The binder covers a patch of β-strands and neighbouring loops on a BrnT family toxin from Gammaproteobacteria, a surface that mixes hydrophobic and aromatic side chains with charged ones. It is a minibinder of 83 residues and meets the target mainly through its first two helices.

Target sequence: MDVLFEGFNWDAGNTDKCRSHGVSIREIESALVSNTLVVIPDTKHSKDEGRYFAVCRTAQGRDLFVGFTFRMIAGKKLLRPVTARYMHRKEVKRYEQTQTKI

Starting binder: NLLAFAIKMENIRDKMIREAKKKYGLSPKVVKKLKREGIKIQDKILMIASKKGPKFTEKDAKKLLKELRKELKKKFKEIIKKA

Folding the sequences together gives this model.
């Protein structure tokens, strides 16, 4: 069993930002762990650390767009979400369709 | 999956930077440049992987991680030589 990361990094600096579009912390965590469709680089913000976007789906079937980075804290690699929002179905279809064209 | 792939790329990049810093006694400024240039290479490779979508296999991942190591080694050698 491959261990991807050892948990999530939340503090005052990212919690309110991630909840600002009505997405709960628990939804973000569960969608990222269980049902990530796409991970792409956030090249605009990837300068001093890697920044990424994930397209993922909640257990309730809602699609999420999550911006995140990784942090090493106390020897553990943690996933740090920095923004999150629900996606419209049309947006998700574009990722699904473009992923089939290489 | 692509999340695991991104984590593996970061681990490889960071390990190679730590080894280079120790071997050559690199200054913080040079280490920062290695990280910035390494992230550019990583982003390029992640974009290739993400475009494969559902067709992205473990075999694809192994090939791209090998390419990542080669490109990082080449770029880091170039940067260190100029330092």
């Amino acid at each position: 069993m491959d261990v991807l990361f050892e948990g999530f990094n939340w503090d005052a600096g990212n919690t309110d930002k991630c909840r600002s579009h009505g997405v709960s912390i628990r939804e973000i965590e569960s969608a990222l762990v269980s049902n990530t469709l796409v991970v792409i680089p956030d090249t605009k913000h990837s300068k001093d650390e890697g920044r990424y976007f994930a397209v993922c789906r909640t257990a309730q079937g809602r699609d999420l767009f999550v911006g995140f980075t990784f942090r090493m804290i106390a020897g553990k690699k943690l996933l740090r979400p920095v923004t999150a929002r629900y996606m419209h179905r049309k947006e998700v279809k574009r990722y699904e369709q473009t992923q089939t064209k290489i | 999956n692509l999340l695991a792939f991104a984590i593996k790329m970061e681990n490889i990049r960071d390990k190679m930077i730590r080894e280079a810093k120790k071997k050559y006694g690199l200054s913080p400024k040079v280490v920062k440049k290695l990280k910035r240039e390494g992230i550019k290479i990583q982003d390029k490779i992640l974009m290739i992987a993400s475009k494969k979508g559902p067709k992205f296999t473990e075999k694809d991942a192994k090939k791209l991680l090998k390419e990542l190591r080669k490109e990082l080694k080449k770029k880091f050698k170039e940067i260190i030589k100029k330092a």

All structures and binding effects described here are computed predictions, and none has been measured. Each trial edits the binder and is compared with the reference, the best design up to that point.

## Trial 1

Q: Binder Ile7, in helix 1, packs against target Leu4, Phe5 and Phe70, while Lys8 has no stable contact. What do I7D and K8M do?

A: They are expected to reduce affinity and are dropped. Asp7 hydrogen-bonds to the backbone of target Leu4, Phe5 and Lys77 and forms a salt bridge with Lys77. Met8 only grazes Leu4. Binder Glu10 loses its own bridge to Lys77, and binder Lys35 its hydrogen bond to target Asp48. These losses may outweigh the gains, but neither edit can be singled out.

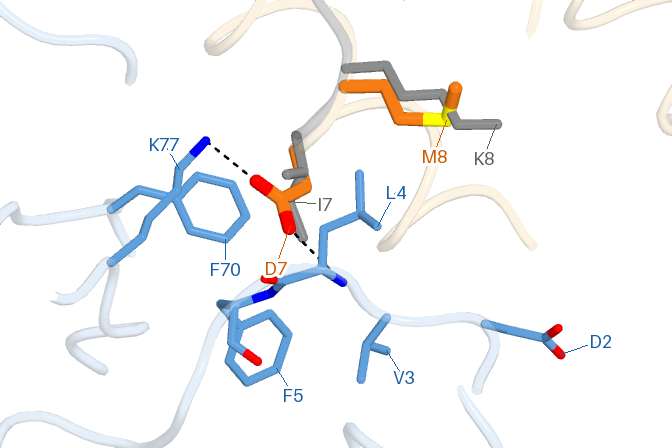
I7D and K8M near target Leu4, Phe5, Phe70 and Lys77, with old side chains gray, new ones orange and target residues blue. In every panel, a dashed line is a polar contact in that particular model; the text follows the consensus of the predictions, so the two can differ.

## Trial 2

Q: In helix 2, binder Asp43 rests on target Pro41 and Thr43, and the loop residue Pro54 brushes target Gln99. How do D43N and P54H fare?

A: Predicted affinity is about unchanged, so the reference stays. Asn43 keeps only the Pro41 contact and His54 finds no lasting partner. A new hydrogen bond from binder Ser50 to the target's Val39 backbone may offset these small losses.

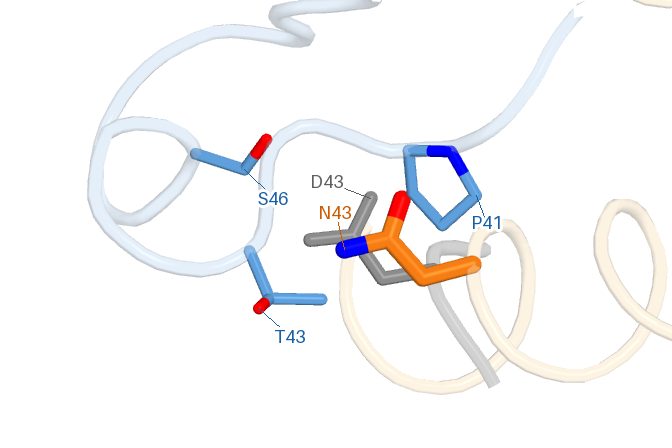
D43N beside target Pro41, Thr43 and Ser46.

## Trial 3

Q: Binder Ser50, in helix 2, makes a backbone hydrogen bond with target Gln99, which the loop residue Gly53 lightly touches. What follows from S50R and G53A?

A: Affinity is expected to fall, and neither edit is kept. Arg50 lies against target Val38, Ile40 and Thr98 without the hydrogen bond, and Ala53 still just skims Gln99. Binder Asp14 gains a salt bridge to target Lys77, but binder Leu46 loses target Ile40, perhaps crowded out by the long arginine.

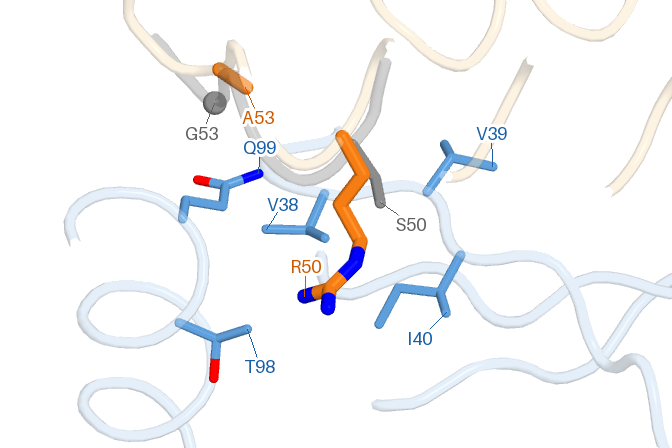
S50R and G53A with target Val38, Ile40, Thr98 and Gln99.

## Trial 4

Q: In helix 1, binder Leu3 packs on target Phe68 and Leu79, and Ala6 grazes target Val39 and Tyr52. What is the effect of L3A and A6V?

A: The pair is expected to reduce affinity and is set aside. Val6 settles against Tyr52, but Ala3 makes only a faint contact with Val39. A methyl group is probably too short to fill the hydrophobic site that leucine occupies.

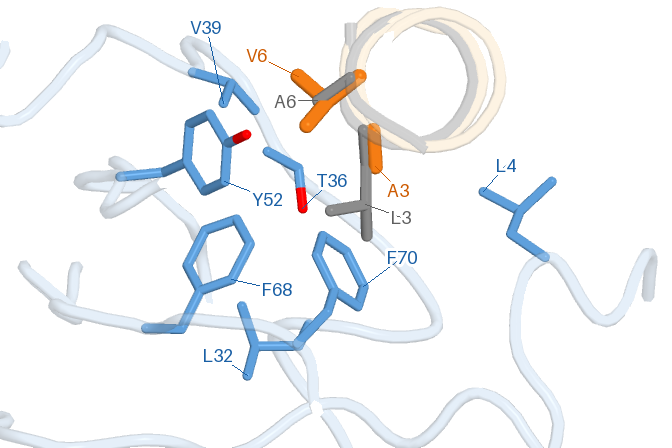
L3A and A6V among target Val39, Tyr52, Phe68 and Phe70.

## Trial 5

Q: Binder Leu3 sits on target Phe68 and Leu79, and Met47, in helix 2, on target Pro41. What happens with L3F and M47R?

A: Lower affinity is expected, so the reference stands. Phe3 keeps leucine's partners and adds target Phe5, Thr36 and Val39. Arg47 holds Pro41 and hydrogen-bonds to target Thr43. The contacts do not explain the decline, a reminder that touching more need not mean fitting better.

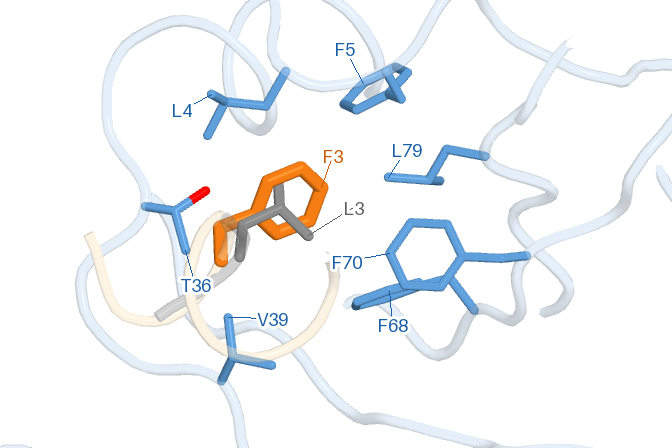
L3F with target Phe5, Thr36, Val39, Phe68 and Leu79.

## Trial 6

Q: Binder Gln42, in helix 2, hydrogen-bonds to target Tyr52, while Leu3 contacts target Phe68 and Leu79. How does the design respond to L3V and Q42R?

A: These edits are expected to reduce affinity sharply and are discarded. The binder can no longer be placed reliably. Valine has less reach than leucine, and arginine may be too long to preserve the Tyr52 bond, so either could be responsible.

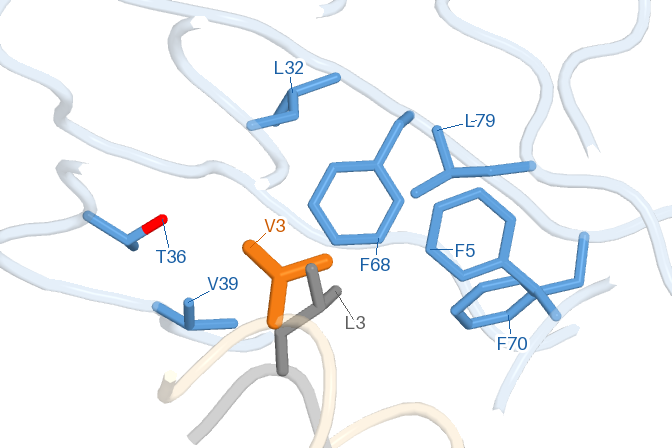
L3V near target Phe5, Phe68 and Leu79.

## Trial 7

Q: Binder Glu10, in helix 1, hydrogen-bonds to target Tyr52, packs on it and Phe70, and pairs with Lys77. Binder Arg36, in helix 2, forms a salt bridge with target Asp48. What do E10K and R36Q bring?

A: A large loss of affinity is expected, with no trustworthy pose, and both are dropped. The likely cause is electrostatic: the edits remove the charge pairing at both sites and put a positive side chain near target Lys77.

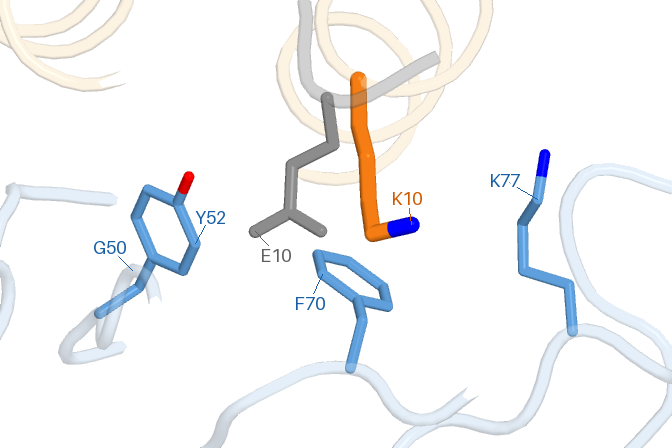
E10K beside target Tyr52, Phe70 and Lys77.

## Trial 8

Q: Binder Lys35, in helix 2, hydrogen-bonds to the backbone of target Asp48. Ala61, in helix 3, has no regular target contact. What comes of K35R and A61S?

A: They are expected to enhance affinity, and this design becomes the reference. Arg35 only brushes Asp48, Ser61 stays off the interface, and binder Ile39 now packs on Asp48. Arginine keeps a positive charge by this acidic loop and may let the helix seat better, though the contacts give no clear explanation.

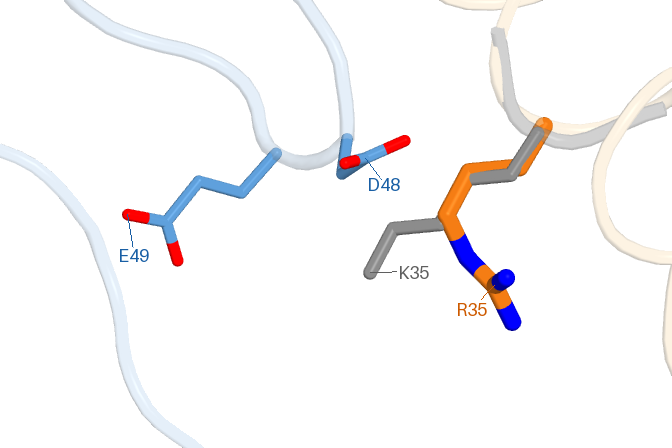
K35R next to target Asp48 and Glu49.

## Trial 9

Q: In the new reference, binder Asp43 packs on target Pro41 and Thr43 and hydrogen-bonds to Ser46. Binder Met47 touches target Pro41 and Thr100. How do D43K and M47L compare?

A: Affinity is expected to drop steeply, and the reference is retained. No dependable binding geometry emerges. A long, positive lysine may not fit where the compact aspartate sits, and branched leucine may follow the surface less well than flexible methionine.

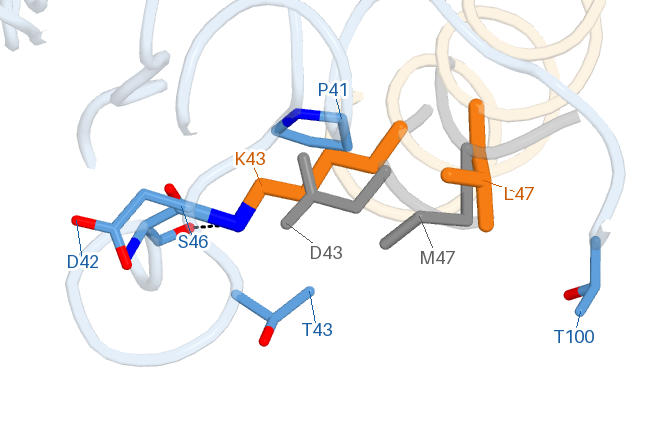
D43K and M47L with target Pro41, Thr43, Ser46 and Thr100.

## Trial 10

Q: Binder Ile7 lies against target Leu4, Phe5 and Phe70, and Asn11, a helical turn along, hydrogen-bonds to target Lys77. What do I7S and N11L do?

A: Little change in affinity is expected, and the edits are not adopted. Ser7 still touches Leu4 and Phe70, hydrogen-bonds to the Leu4 backbone and makes a backbone hydrogen bond with Lys77. Leu11 packs on Lys77. The two positions seem to trade polar and nonpolar roles about evenly.

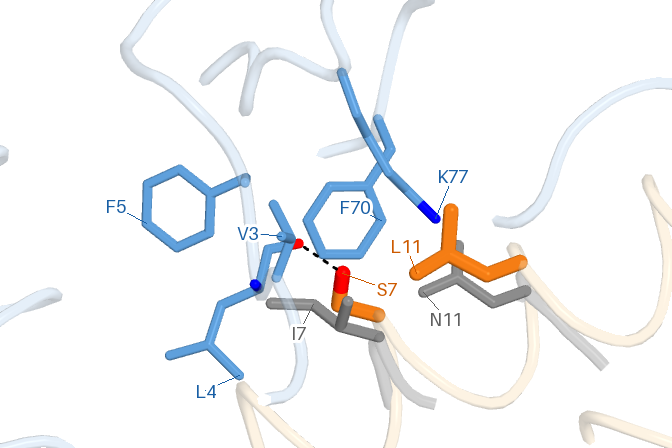
I7S and N11L near target Leu4, Phe5, Phe70 and Lys77.

## Trial 11

Q: Binder Ala4, in helix 1, just reaches target Leu4. Binder Glu10 hydrogen-bonds to target Tyr52 and packs on it and Phe70. What results from A4L and E10K?

A: The pair is expected to reduce affinity greatly, leaves the pose uncertain and is rejected. E10K has now accompanied a large loss with two different partners. That suggests lysine suits this site poorly, although the added bulk at binder position 4 could contribute.

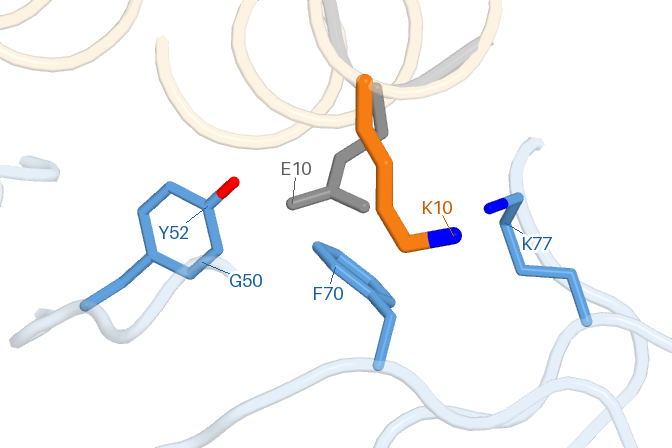
E10K overlaid on the earlier design's pose, with target Tyr52, Phe70 and Lys77.

## Trial 12

Q: In helix 2, binder Ile39 packs on target Ser46, Asp48 and Glu49, and Leu46 on target Val39, Ile40, Pro41 and Tyr52. How do I39F and L46D fare?

A: Much weaker binding is expected, so neither goes forward. The prediction finds no convincing placement. Aspartate would bury a charge against a largely hydrophobic strand, at a probable cost in lost hydration, while phenylalanine may crowd the loop.

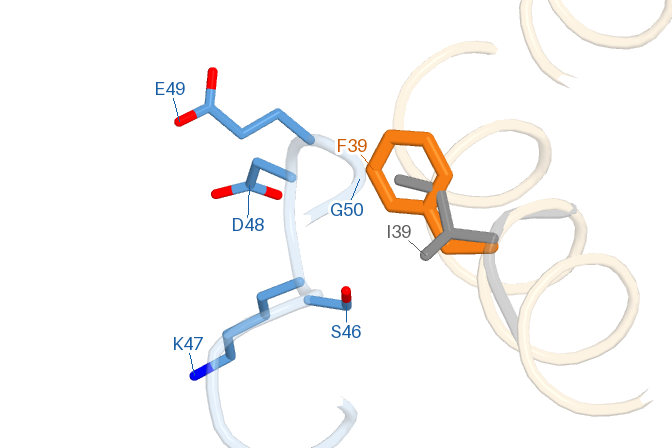
I39F overlaid on the earlier design's pose, with target Ser46, Asp48 and Glu49.

## Trial 13

Q: Binder Ile7 contacts target Leu4, Phe5 and Phe70, while Gly53 has no steady partner in this reference. What happens with I7D and G53A?

A: This combination is expected to enhance affinity and becomes the reference, carrying K35R and A61S along. Asp7 again hydrogen-bonds to the backbone of target Leu4, Phe5 and Lys77, and bridges to the Lys77 side chain. Ala53 packs on target Val38 and binder Leu3 gains Phe5, while binder Asp43 loses its bond to target Ser46.

Exposed backbone amides and a nearby lysine plausibly suit a short carboxylate. Yet both edits appeared earlier in losing pairs, so their value seems to depend on partner edits or background, and neither earns sole credit.

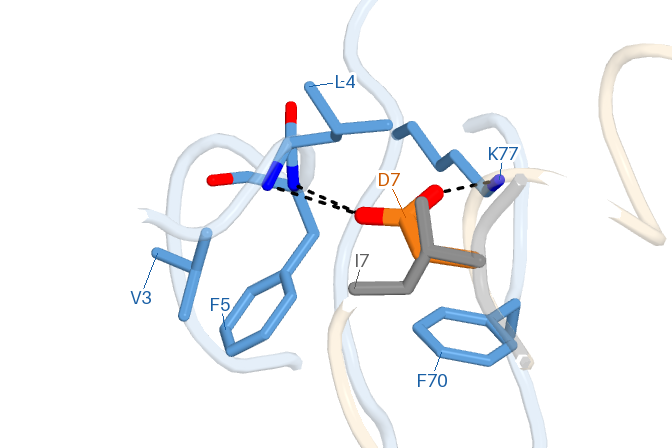
I7D among target Leu4, Phe5, Phe70 and Lys77.

## Trial 14

Q: Binder Asp43 rests on target Pro41 and Thr43, and Lys52, also in helix 2, makes no lasting target contact. What is the effect of D43N and K52L?

A: Affinity is expected to fall a long way, with no reliable pose, and the reference holds. D43N was part of a neutral pair in trial 2, so K52L or the changed background may matter here. The known contacts do not account for it.

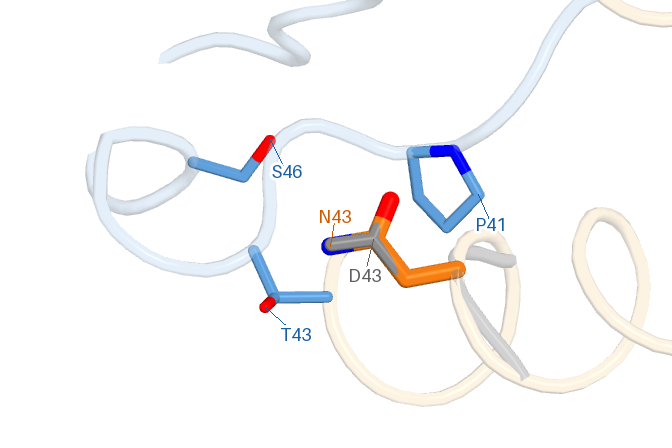
D43N overlaid on the earlier design's pose, with target Pro41, Thr43 and Ser46.

## Trial 15

Q: Binder Glu10 hydrogen-bonds to target Tyr52 and leans on Phe70, and binder Asp43 touches target Pro41 and Thr43. What follows from E10L and D43P?

A: They are expected to reduce affinity heavily and are not kept. The binder's position becomes uncertain. Leucine's side chain cannot hydrogen-bond to Tyr52, and proline, lacking a backbone NH, probably distorts helix 2.

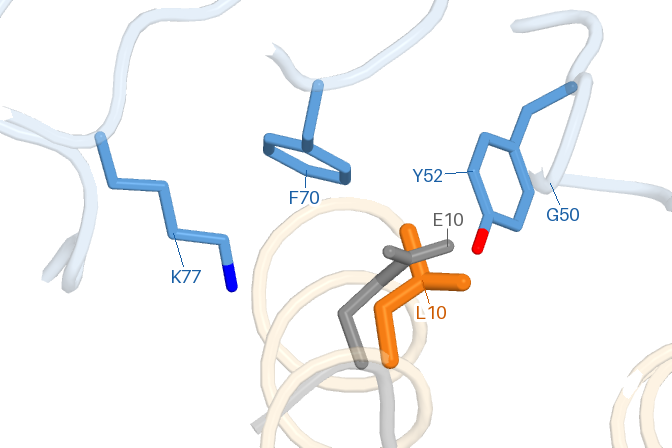
E10L overlaid on the earlier design's pose, with target Tyr52, Phe70 and Lys77.

## Trial 16

Q: Binder Asp43 packs on target Pro41 and Thr43, and binder Leu46 on target Val39, Ile40, Pro41 and Tyr52. What do D43T and L46Y bring?

A: A major reduction in affinity is expected, and the reference remains. No credible pose is found. Tyrosine may be too large for leucine's place on the strand, and β-branched threonine is generally a poor fit for helices.

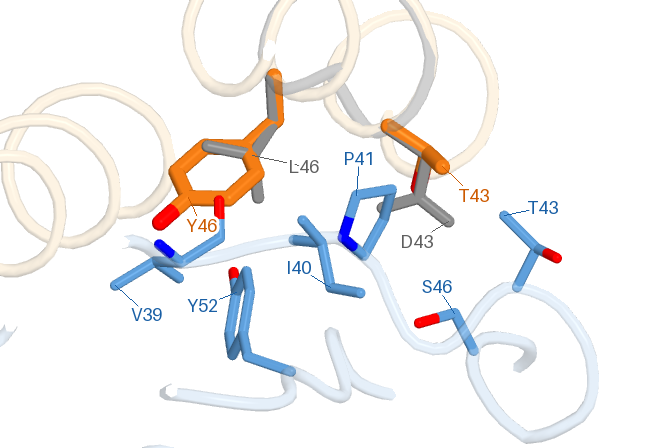
L46Y and D43T overlaid on the earlier design's pose, with target Val39, Ile40, Pro41, Thr43 and Tyr52.

## What this target wants

The best design comes from trial 13 and carries I7D, K35R, G53A and A61S. It is expected to bind far more strongly than the start, and its interface is predicted with confidence.

Final binder: NLLAFADKMENIRDKMIREAKKKYGLSPKVVKKLRREGIKIQDKILMIASKKAPKFTEKDSKKLLKELRKELKKKFKEIIKKA

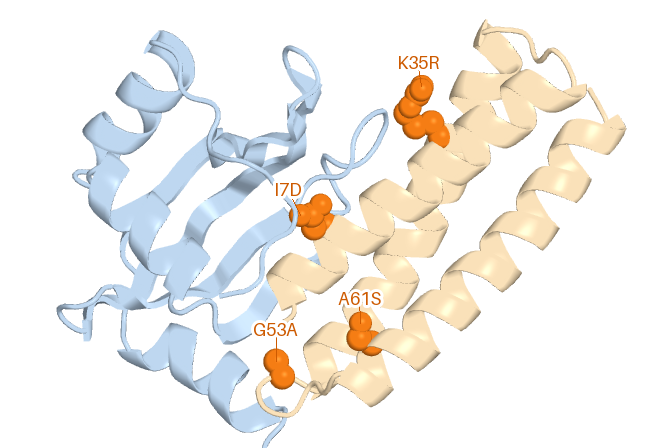
The whole final complex, with the target pale blue, the binder pale orange and side chains that differ from the start as orange spheres.

The predictions favor medium-sized hydrophobic anchors: binder Leu3 against target Phe5, Leu32, Phe68 and Leu79, and binder Leu46 against target Val39, Ile40, Pro41 and Tyr52. Nearby, binder Ile39 covers the target's acidic loop, Met47 rests on target Pro41, and Ala53 on target Val38.

Among polar contacts, they favor binder Asp7, in the right context, by the target's N-terminal backbone and Lys77. Binder Glu10 and Gln42 supply hydrogen bonds to target Tyr52, positive Arg35 and Arg36 face target Asp48, and compact Asp43 lies on target Pro41 and Thr43.

They disfavor shrinking or enlarging Leu3, charge or extra bulk at binder position 46, lysine or leucine at 10, and lysine, proline or threonine at 43. Because every trial pairs two edits, these preferences remain inferences about individual positions.